Scientist: The target is an HTH marR-type domain-containing protein from Massilia: MAKEMKPQPTDSELAVLGVLWELGQGTVRQVHEALASDRDVRYTTTLKIMQVMAAKGLLYRDESRRSHVYRPAVDGRSVRRRLVRELAGQVFGGSTRKLILHALSAGGVSAEEVREIKKVLKEHGDKQ

The starting nanobody, numbered sequentially rather than by an antibody scheme, is: QVQLQESGGGLVQPGGSLRLSCAASGRTISDYAMSWFRQAPGKEREFVATAYSYNGGTFYADSVQGRFTVSRDNAKNTVYLQMNSLKPEDTAVYYCAIIDFSVFSGYYIYWGQGTQVTVSS

Co-folded model of the target and the binder:
């Protein structure tokens, strides 16, 4: 049985995965348009990143068609859950509370997002 | 540490069927996508199908869509590839894979040993 260690995904590769987890699948154009809303990135850079990611096995590409439709190789739900647990454990001393408070105090949370978070917290607390 | 063992390969005539199995040990597959790849002589390994964990969703390469069905049995820690309407171009060694991705722990692909499928008259 073969275990193949791969280079860690870059920040750009993680951003592409995040976009595709929301889309389900997508073309380079679709991923690029999503990334370009938040980043100063060129289309050719996005194309190259996605081609490299397919070669690394992070994305599946349908090679039987000329359409370059890509899909993530791994479940977004599982990866995001593991990432949150690892951050809490490795950076915040195992404290989910510290992780949440730090994320809120760091800024960048819109008023709409605060309302959504308050609703989730109320529902969670009401179940206790 | 995960180990993957494929089985069910063989020689079949065009139009025939085979069912491949991939038994996993050392790790429960219920939280992982399980993927099938294949490699024909002189060609690069290519994606065939994925059974995602979260809602039982699947994804197929166009060359196998409608002919192959991937499924999983989490109780047996096993994933299957049902291959129908087989064609000579399906001849390859078929591999099962798990991608074990963690931002902090590492990025690994665990490959099985492979099972040979030969479609010939």
């Amino acid at each position: 049985m073969a275990k193949e260690m791969k280079p860690q995904p870059t920040d750009s590769e993680l951003a592409v995965l995040g976009v595709l987890w929301e889309l389900g699948q997508g073309t380079v154009r679709q991923v690029h348009e999503a990334l370009a809303s938040d980043r100063d990135v060129r289309y050719t850079t996005t194309l190259k990143i996605m081609q490299v990611m397919a070669a690394k096995g992070l994305l599946y590409r349908d090679e039987s068609r000329r359409s370059h439709v890509y899909r993530p190789a791994v479940d977004g739900r599982s990866v995001r859950r593991r990432l949150v647990r690892e951050l809490a454990g490795q950076v915040f001393g195992g404290s989910t509370r510290k992780l949440i408070l730090h994320a809120l105090s760091a800024g960048g949370v819109s008023a709409e997002e605060v309302r959504e978070i308050k609703k989730v917290l109320k529902e969670h607390g009401d179940k206790q | 540490q995960v180990q993957l063992q494929e089985s069910g390969g063989g020689l079949v005539q065009p139009g025939g069927s085979l069912r491949l199995s991939c038994a996993a040990s050392g790790r429960t597959i219920s939280d992982y996508a399980m993927s099938w790849f294949r490699q024909a002589p002189g060609k690069e390994r290519e994606f065939v199908a994925t059974a995602y964990s979260y809602n039982g969703g699947t994804f197929y390469a166009d060359s196998v869509q409608g002919r192959f069905t991937v499924s999983r049995d989490n109780a047996k820690n096993t994933v299957y590839l049902q291959m129908n309407s087989l064609k000579p171009e399906d001849t390859a060694v078929y591999y099962c894979a798990i991608i074990d991705f963690s931002v902090f722990s590492g990025y690994y692909i665990y490959w099985g040993q492979g099972t040979q499928v030969t479609v010939s008259s």

Colleague: All structures and binding outcomes here are computed predictions, not measurements.

Scientist: Tell me whether T50I/S102R/F104V/Y107R binds better or worse than the starting baseline.

Colleague: Far worse, by prediction, with no reliable bound structure. In the baseline, binder Phe104 lies against the target helix at Leu83 and Leu87, and binder Tyr107 hydrogen-bonds to the target backbone. Losing both rings may contribute, though neither edit is isolated.

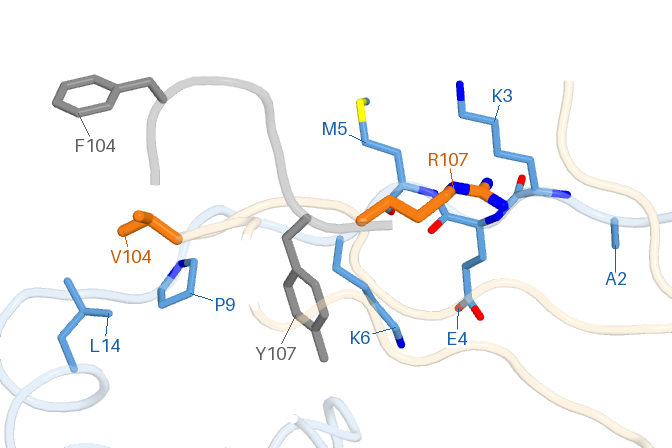
F104V/Y107R overlaid on the baseline pose, with old side chains gray, new ones orange and target residues, including Lys6, Pro9 and Leu14, blue. The close-ups each come from a single predicted structure, whose polar contacts are dashed; a bond that most other predictions lack is treated as absent in the text.

Scientist: Should S35G/Y54F/F101M/V103A be considered a gain-of-binding variant?

Colleague: No, predicted binding falls sharply, and its placement is uncertain. Glycine removes the hydroxyl available to target Tyr60, while alanine offers target Leu83 less hydrophobic surface. Either could matter.

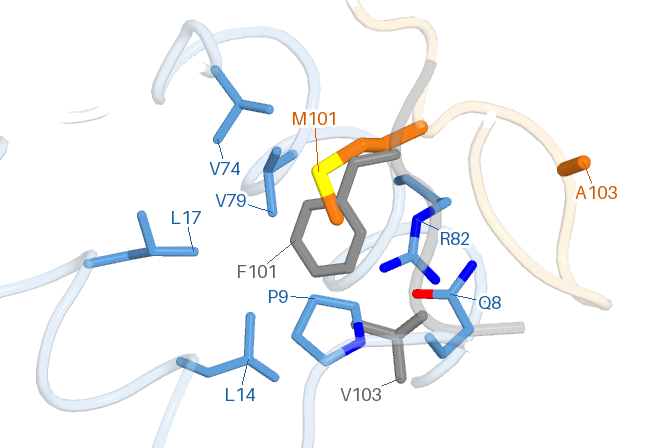
F101M/V103A near target Pro9, Leu14 and Val79.

Scientist: Suppose D100N/S102G/Y107G/Y108F were introduced. What would happen to binding?

Colleague: It would probably weaken greatly; no convincing complex is predicted. Neutral asparagine cannot keep binder Asp100's salt bridge to target Arg82, and the glycines may loosen the CDR3 loop.

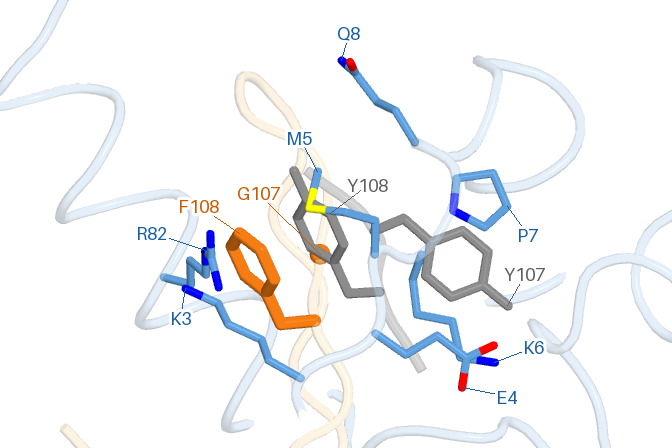
Y107G/Y108F beside target Lys3 through Gln8.

Scientist: Does D31K/Y54M/F101Y/V103A leave binding better or worse?

Colleague: Much worse in the prediction, without a trustworthy pose. Binder Phe101 sits among target Pro9, Leu14 and Val79, a nonpolar patch that may not suit tyrosine's hydroxyl, but the other edits could share the blame.

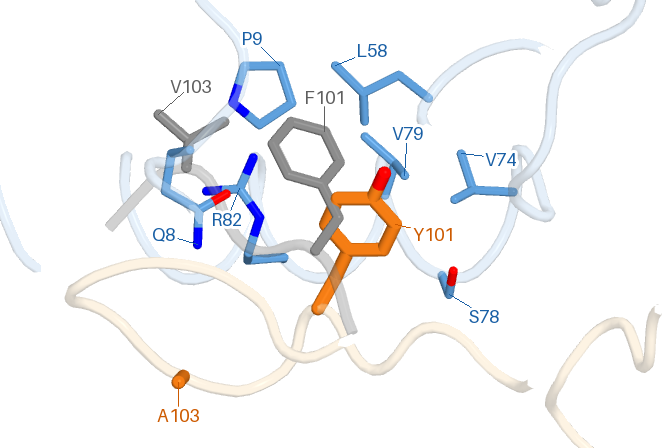
F101Y/V103A near target Pro9, Val74 and Val79.

Scientist: Is D31K/S53N/F59Y/F101V a gain-of-binding variant?

Colleague: No, a large loss is predicted, and the binder finds no clear position. Valine may underfill that same patch, while D31K puts positive charge beside an arginine-rich target helix.

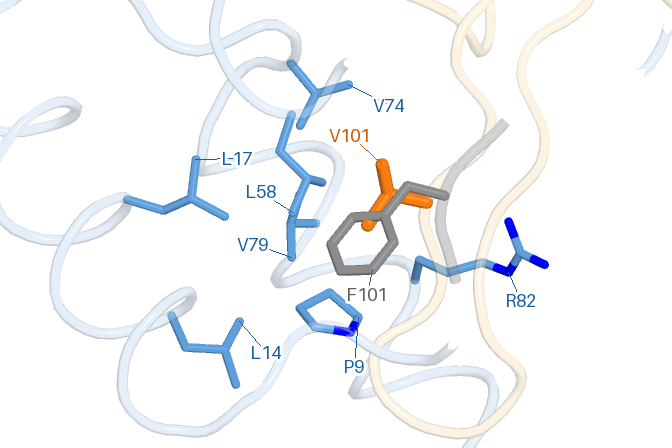
F101V with target Pro9, Leu14 and Val79.

Scientist: What would happen with D31Y/A33K/T50R/Y107H?

Colleague: Binding is expected to weaken severely, with no dependable pose. Binder Ala33 grazes target Ala73 and Asp75, and binder Thr50 rests on target Tyr60. Long, charged replacements may not fit there.

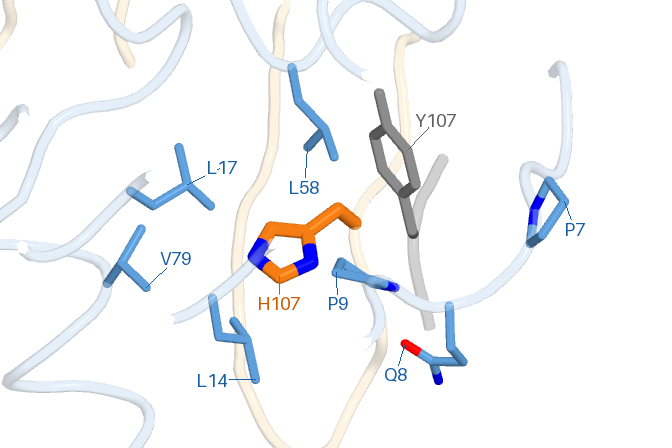
Y107H overlaid on the baseline pose, near target Pro7, Gln8 and Leu58.

Scientist: Tell me whether Y52D/F59T binds better or worse than the baseline.

Colleague: Far worse, as computed, and the complex is unresolved. Both binder rings lie against target Arg71, with Phe59 also touching target Tyr60. Short polar side chains probably cannot replace those broad surfaces.

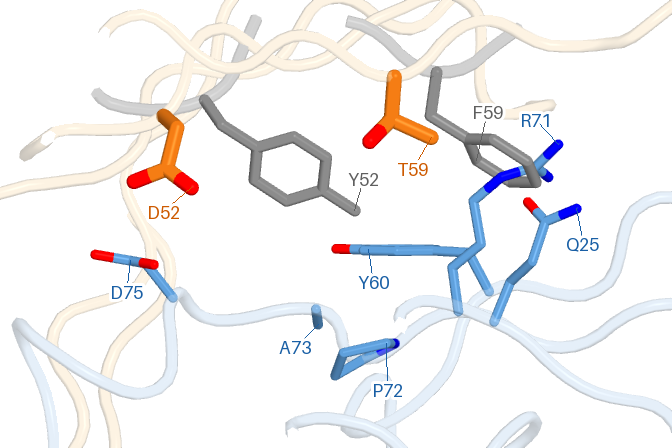
Y52D/F59T near target Tyr60, Arg71 and Pro72.

Scientist: Should Y54S/N55G/F101L/F104W count as gaining binding?

Colleague: Yes, it gains predicted binding and becomes the baseline. Binder Leu101 keeps target Pro9 and Val79 and trades Leu14 for Val74. Binder Trp104 meets target Leu83, Glu86, Leu87 and Gln90 as phenylalanine does, perhaps covering them more fully.

In CDR2, Ser54 exchanges tyrosine's packing for a backbone hydrogen bond to target Arg77, which binder Gly55 just brushes. Binder Ala33 also settles against target Val74, although binder Thr50 and Tyr52 lose packing on target Tyr60 and Arg71, respectively. No single edit can take the credit.

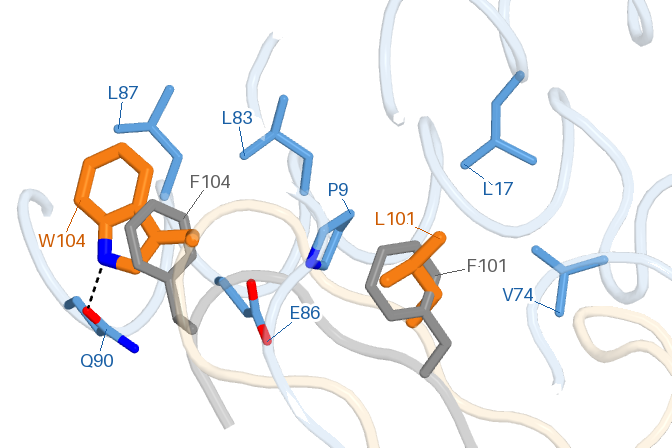
F101L/F104W with target Pro9, Val74, Leu83 and Leu87.

Scientist: Suppose Y32R/Y108M were added. How would binding respond?

Colleague: A steep drop is predicted. Binder Met108 still touches target Lys3 and Met5, and position 32 remains peripheral, so local contacts explain little. Elsewhere, binder Asp31 loses its salt bridge to target Arg85, and binder Ala33 and Tyr52 leave target Val74, suggesting a shifted fit.

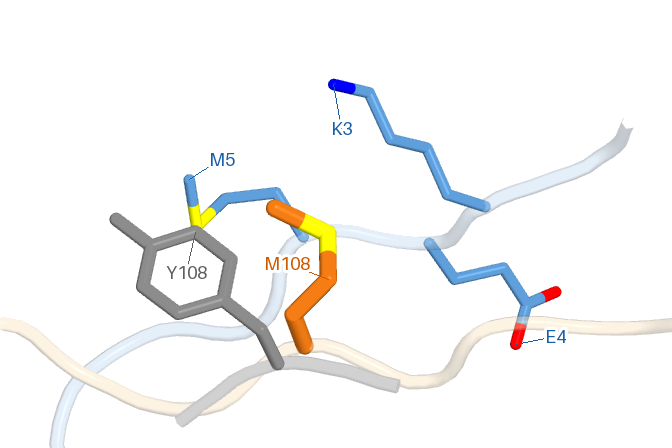
Y108M beside target Lys3, Glu4 and Met5.

Scientist: Is binding better or worse with S30A/Y108S?

Colleague: Far worse, as modelled. Binder Ser108 reaches target Lys3 but no longer Met5, and binder Ala30 gives up a faint contact with target Arg81. The same target Arg85 and Val74 contacts disappear, and new backbone hydrogen bonds apparently don't compensate.

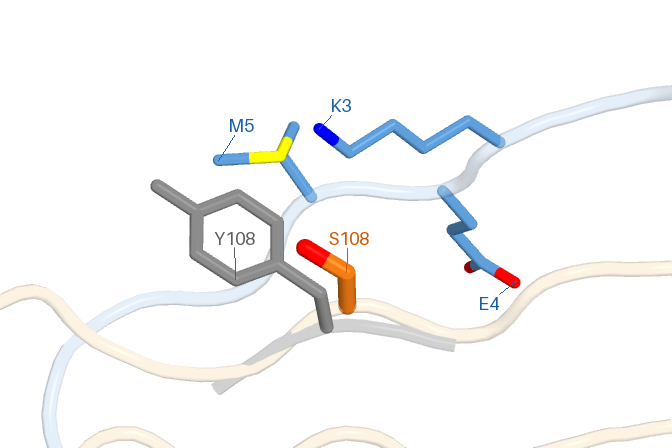
Y108S beside target Lys3, Glu4 and Met5.

Scientist: Would you call D31E/T58V a gain-of-binding variant?

Colleague: Yes, computed binding improves, and both edits join the baseline. Binder Glu31 keeps the backbone hydrogen bond to target Ser78 and the salt bridge to Arg85, now packing against that arginine while letting go of target Arg81. The longer acid may suit Arg85 better. However, binder Val58 drops a marginal contact with target Arg71, and binder Ser102 gains packing on target Arg82, so the cause isn't isolated.

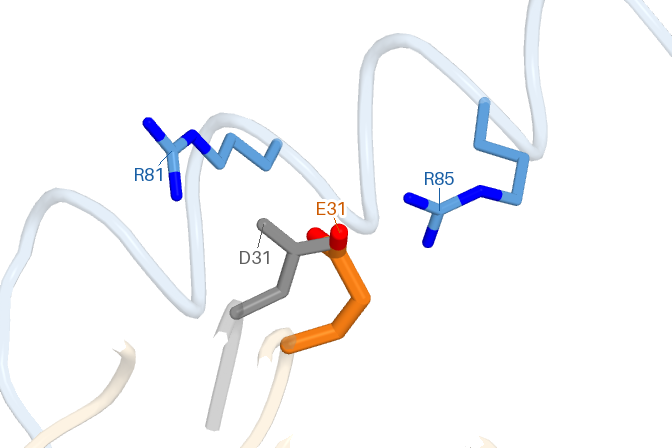
D31E with target Arg81 and Arg85.

Scientist: What would Y52D/L101F/V103M/Y108E do to binding?

Colleague: It would likely weaken drastically; the prediction gives no credible pose. Acids replace binder Tyr52, which covers target Pro72, Val74 and Asp75, and binder Tyr108, which covers target Lys3 and Met5. Lost packing and repulsion from target Asp75 are plausible causes.

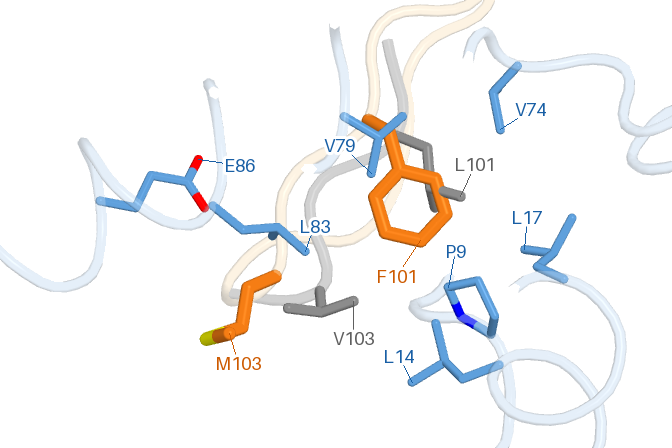
L101F/V103M near target Pro9, Leu14 and Leu83.

Scientist: Tell me whether Y52M/G55E/S102N/I109K leaves binding better or worse.

Colleague: Far worse by prediction, with no settled arrangement. The binder again loses the Tyr52 ring, and I109K puts a positive charge where isoleucine rests against target Lys6, possibly repelling it.

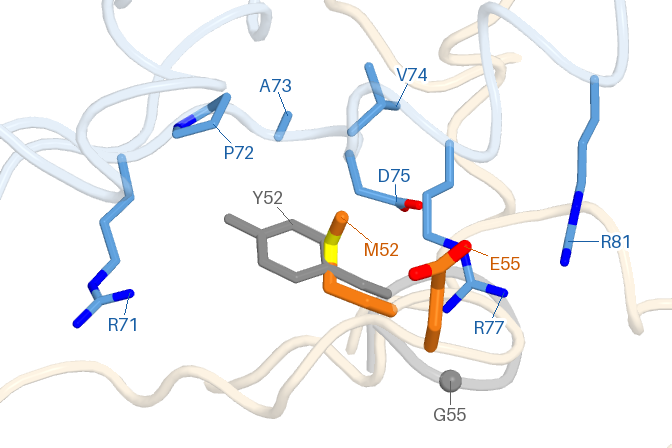
Y52M/G55E overlaid on the baseline pose, near target Pro72, Asp75 and Arg77.

Scientist: Does Y52L/S53T qualify as a gain?

Colleague: No, it loses heavily in predicted binding and cannot be placed reliably. Leucine is hydrophobic but lacks tyrosine's flat face. Threonine's added methyl might also disturb binder Ser53's hydrogen bonding to target Asp75.

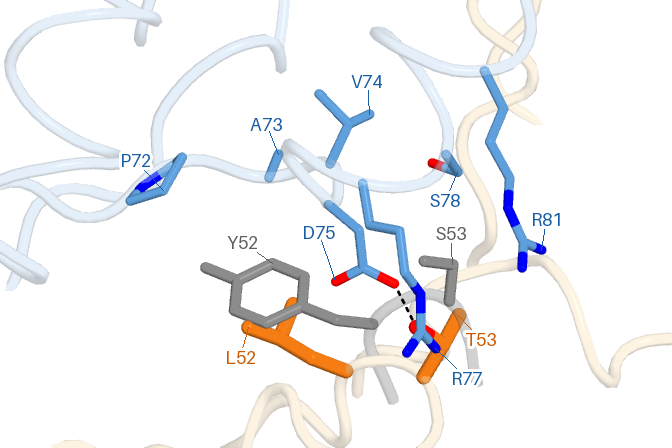
Y52L/S53T near target Pro72, Val74, Asp75 and Ser78.

Scientist: Suppose S54Y/W104F were introduced. What then?

Colleague: Binding is expected to weaken. Both edits restore starting residues. Binder Tyr54 adds packing on target Arg77, Ser78 and Arg81, but binder Phe104, while picking up target Glu86, loses tryptophan's contact with Val91 and its hydrogen bond to Gln90. That suggests the larger ring helps, although the paired edit prevents a firm assignment.

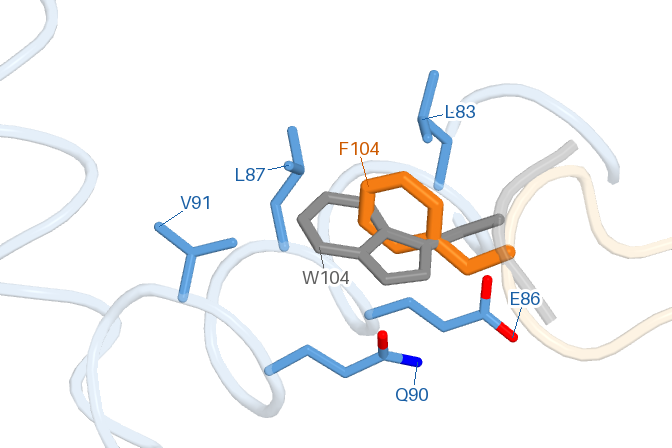
W104F against target Leu83, Leu87, Gln90 and Val91.

Scientist: Is E31Q/S102N better or worse than the baseline?

Colleague: Much worse, as computed. Neutral binder Gln31 loses the salt bridge to target Arg85 and hydrogen-bonds to Arg81 instead. Binder Asn102 retains target Arg82 and Glu86 but loses the backbone bond to Gln8. Binder Ala33 and Tyr52 also leave target Val74. The missing charge may be part of the explanation.

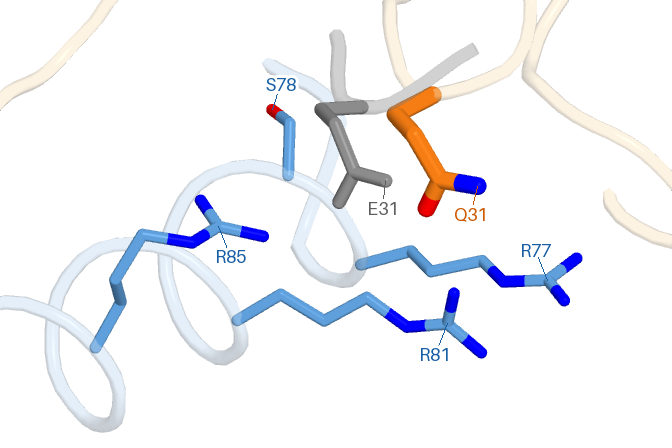
E31Q near target Ser78, Arg81 and Arg85.

Scientist: Should S35R/Y52V be considered a gain-of-binding variant?

Colleague: No, modelled binding drops greatly, leaving no believable complex. Arginine may crowd target Tyr60, where binder Ser35 makes a hydrogen bond, and valine probably cannot span the surface tyrosine covers.

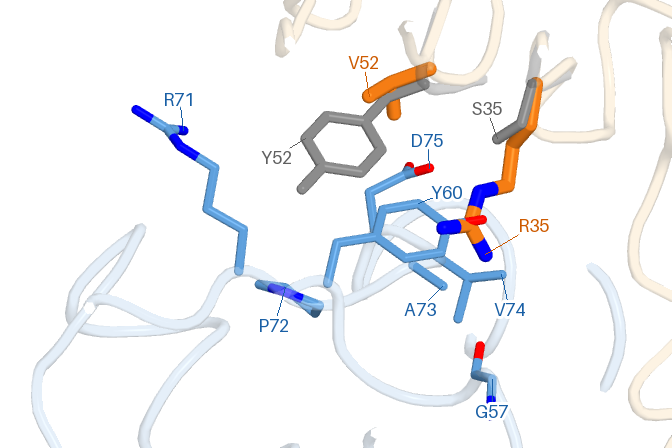
S35R/Y52V overlaid on the baseline pose, near target Tyr60, Pro72 and Val74.

Scientist: What would happen if S105A/Y107H were introduced?

Colleague: Predicted binding would weaken. Alanine removes binder Ser105's hydrogen bond to target Glu86. Binder His107 keeps backbone pairing with target Lys6 and packing on Lys6 and Leu58, but bonds to the backbone of target Pro7 instead of Lys56, Gly57 and Leu58. Histidine may be too short, though either edit could contribute.

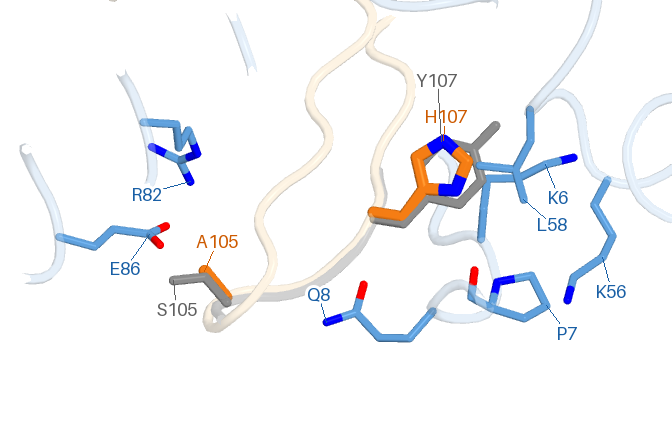
S105A/Y107H with target Lys6, Pro7, Leu58 and Glu86.

Scientist: Which design is best overall?

Colleague: The one carrying D31E/Y54S/N55G/T58V/F101L/F104W. It is predicted to bind far better than the start, with moderate confidence in its interface: QVQLQESGGGLVQPGGSLRLSCAASGRTISEYAMSWFRQAPGKEREFVATAYSSGGGVFYADSVQGRFTVSRDNAKNTVYLQMNSLKPEDTAVYYCAIIDLSVWSGYYIYWGQGTQVTVSS

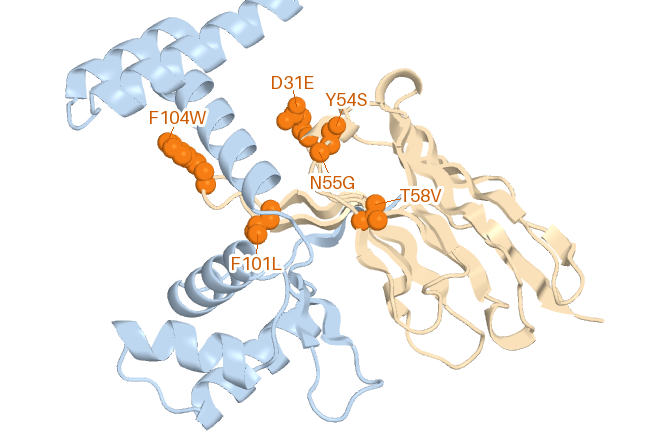
The whole final complex, with the target pale blue, the binder pale orange and side chains that differ from the start as orange spheres.

Scientist: What does this target want from a binder?

Colleague: The predictions favor a hydrophobic CDR3, with Leu101 against target Pro9, Val74 and Val79, Val103 against target Leu14 and Leu83, and Trp104 along the target helix from Leu83 to Val91. Binder Tyr107 and Tyr108 lie along the target's N-terminal segment, beside backbone pairing from binder Ile109 and Trp111. Binder Tyr52 and Phe59 supply rings for the target surface around Val74 and Tyr60.

They also favor acids at binder positions 31 and 100, facing target Arg85 and Arg82, and small hydrogen-bonding serines at binder positions 35, 53, 102 and 105. They disfavor shrinking those rings, removing the acids' charge, or putting long positive side chains at binder positions 33, 35 and 50. Because the edits come in groups, each single-position preference remains an inference.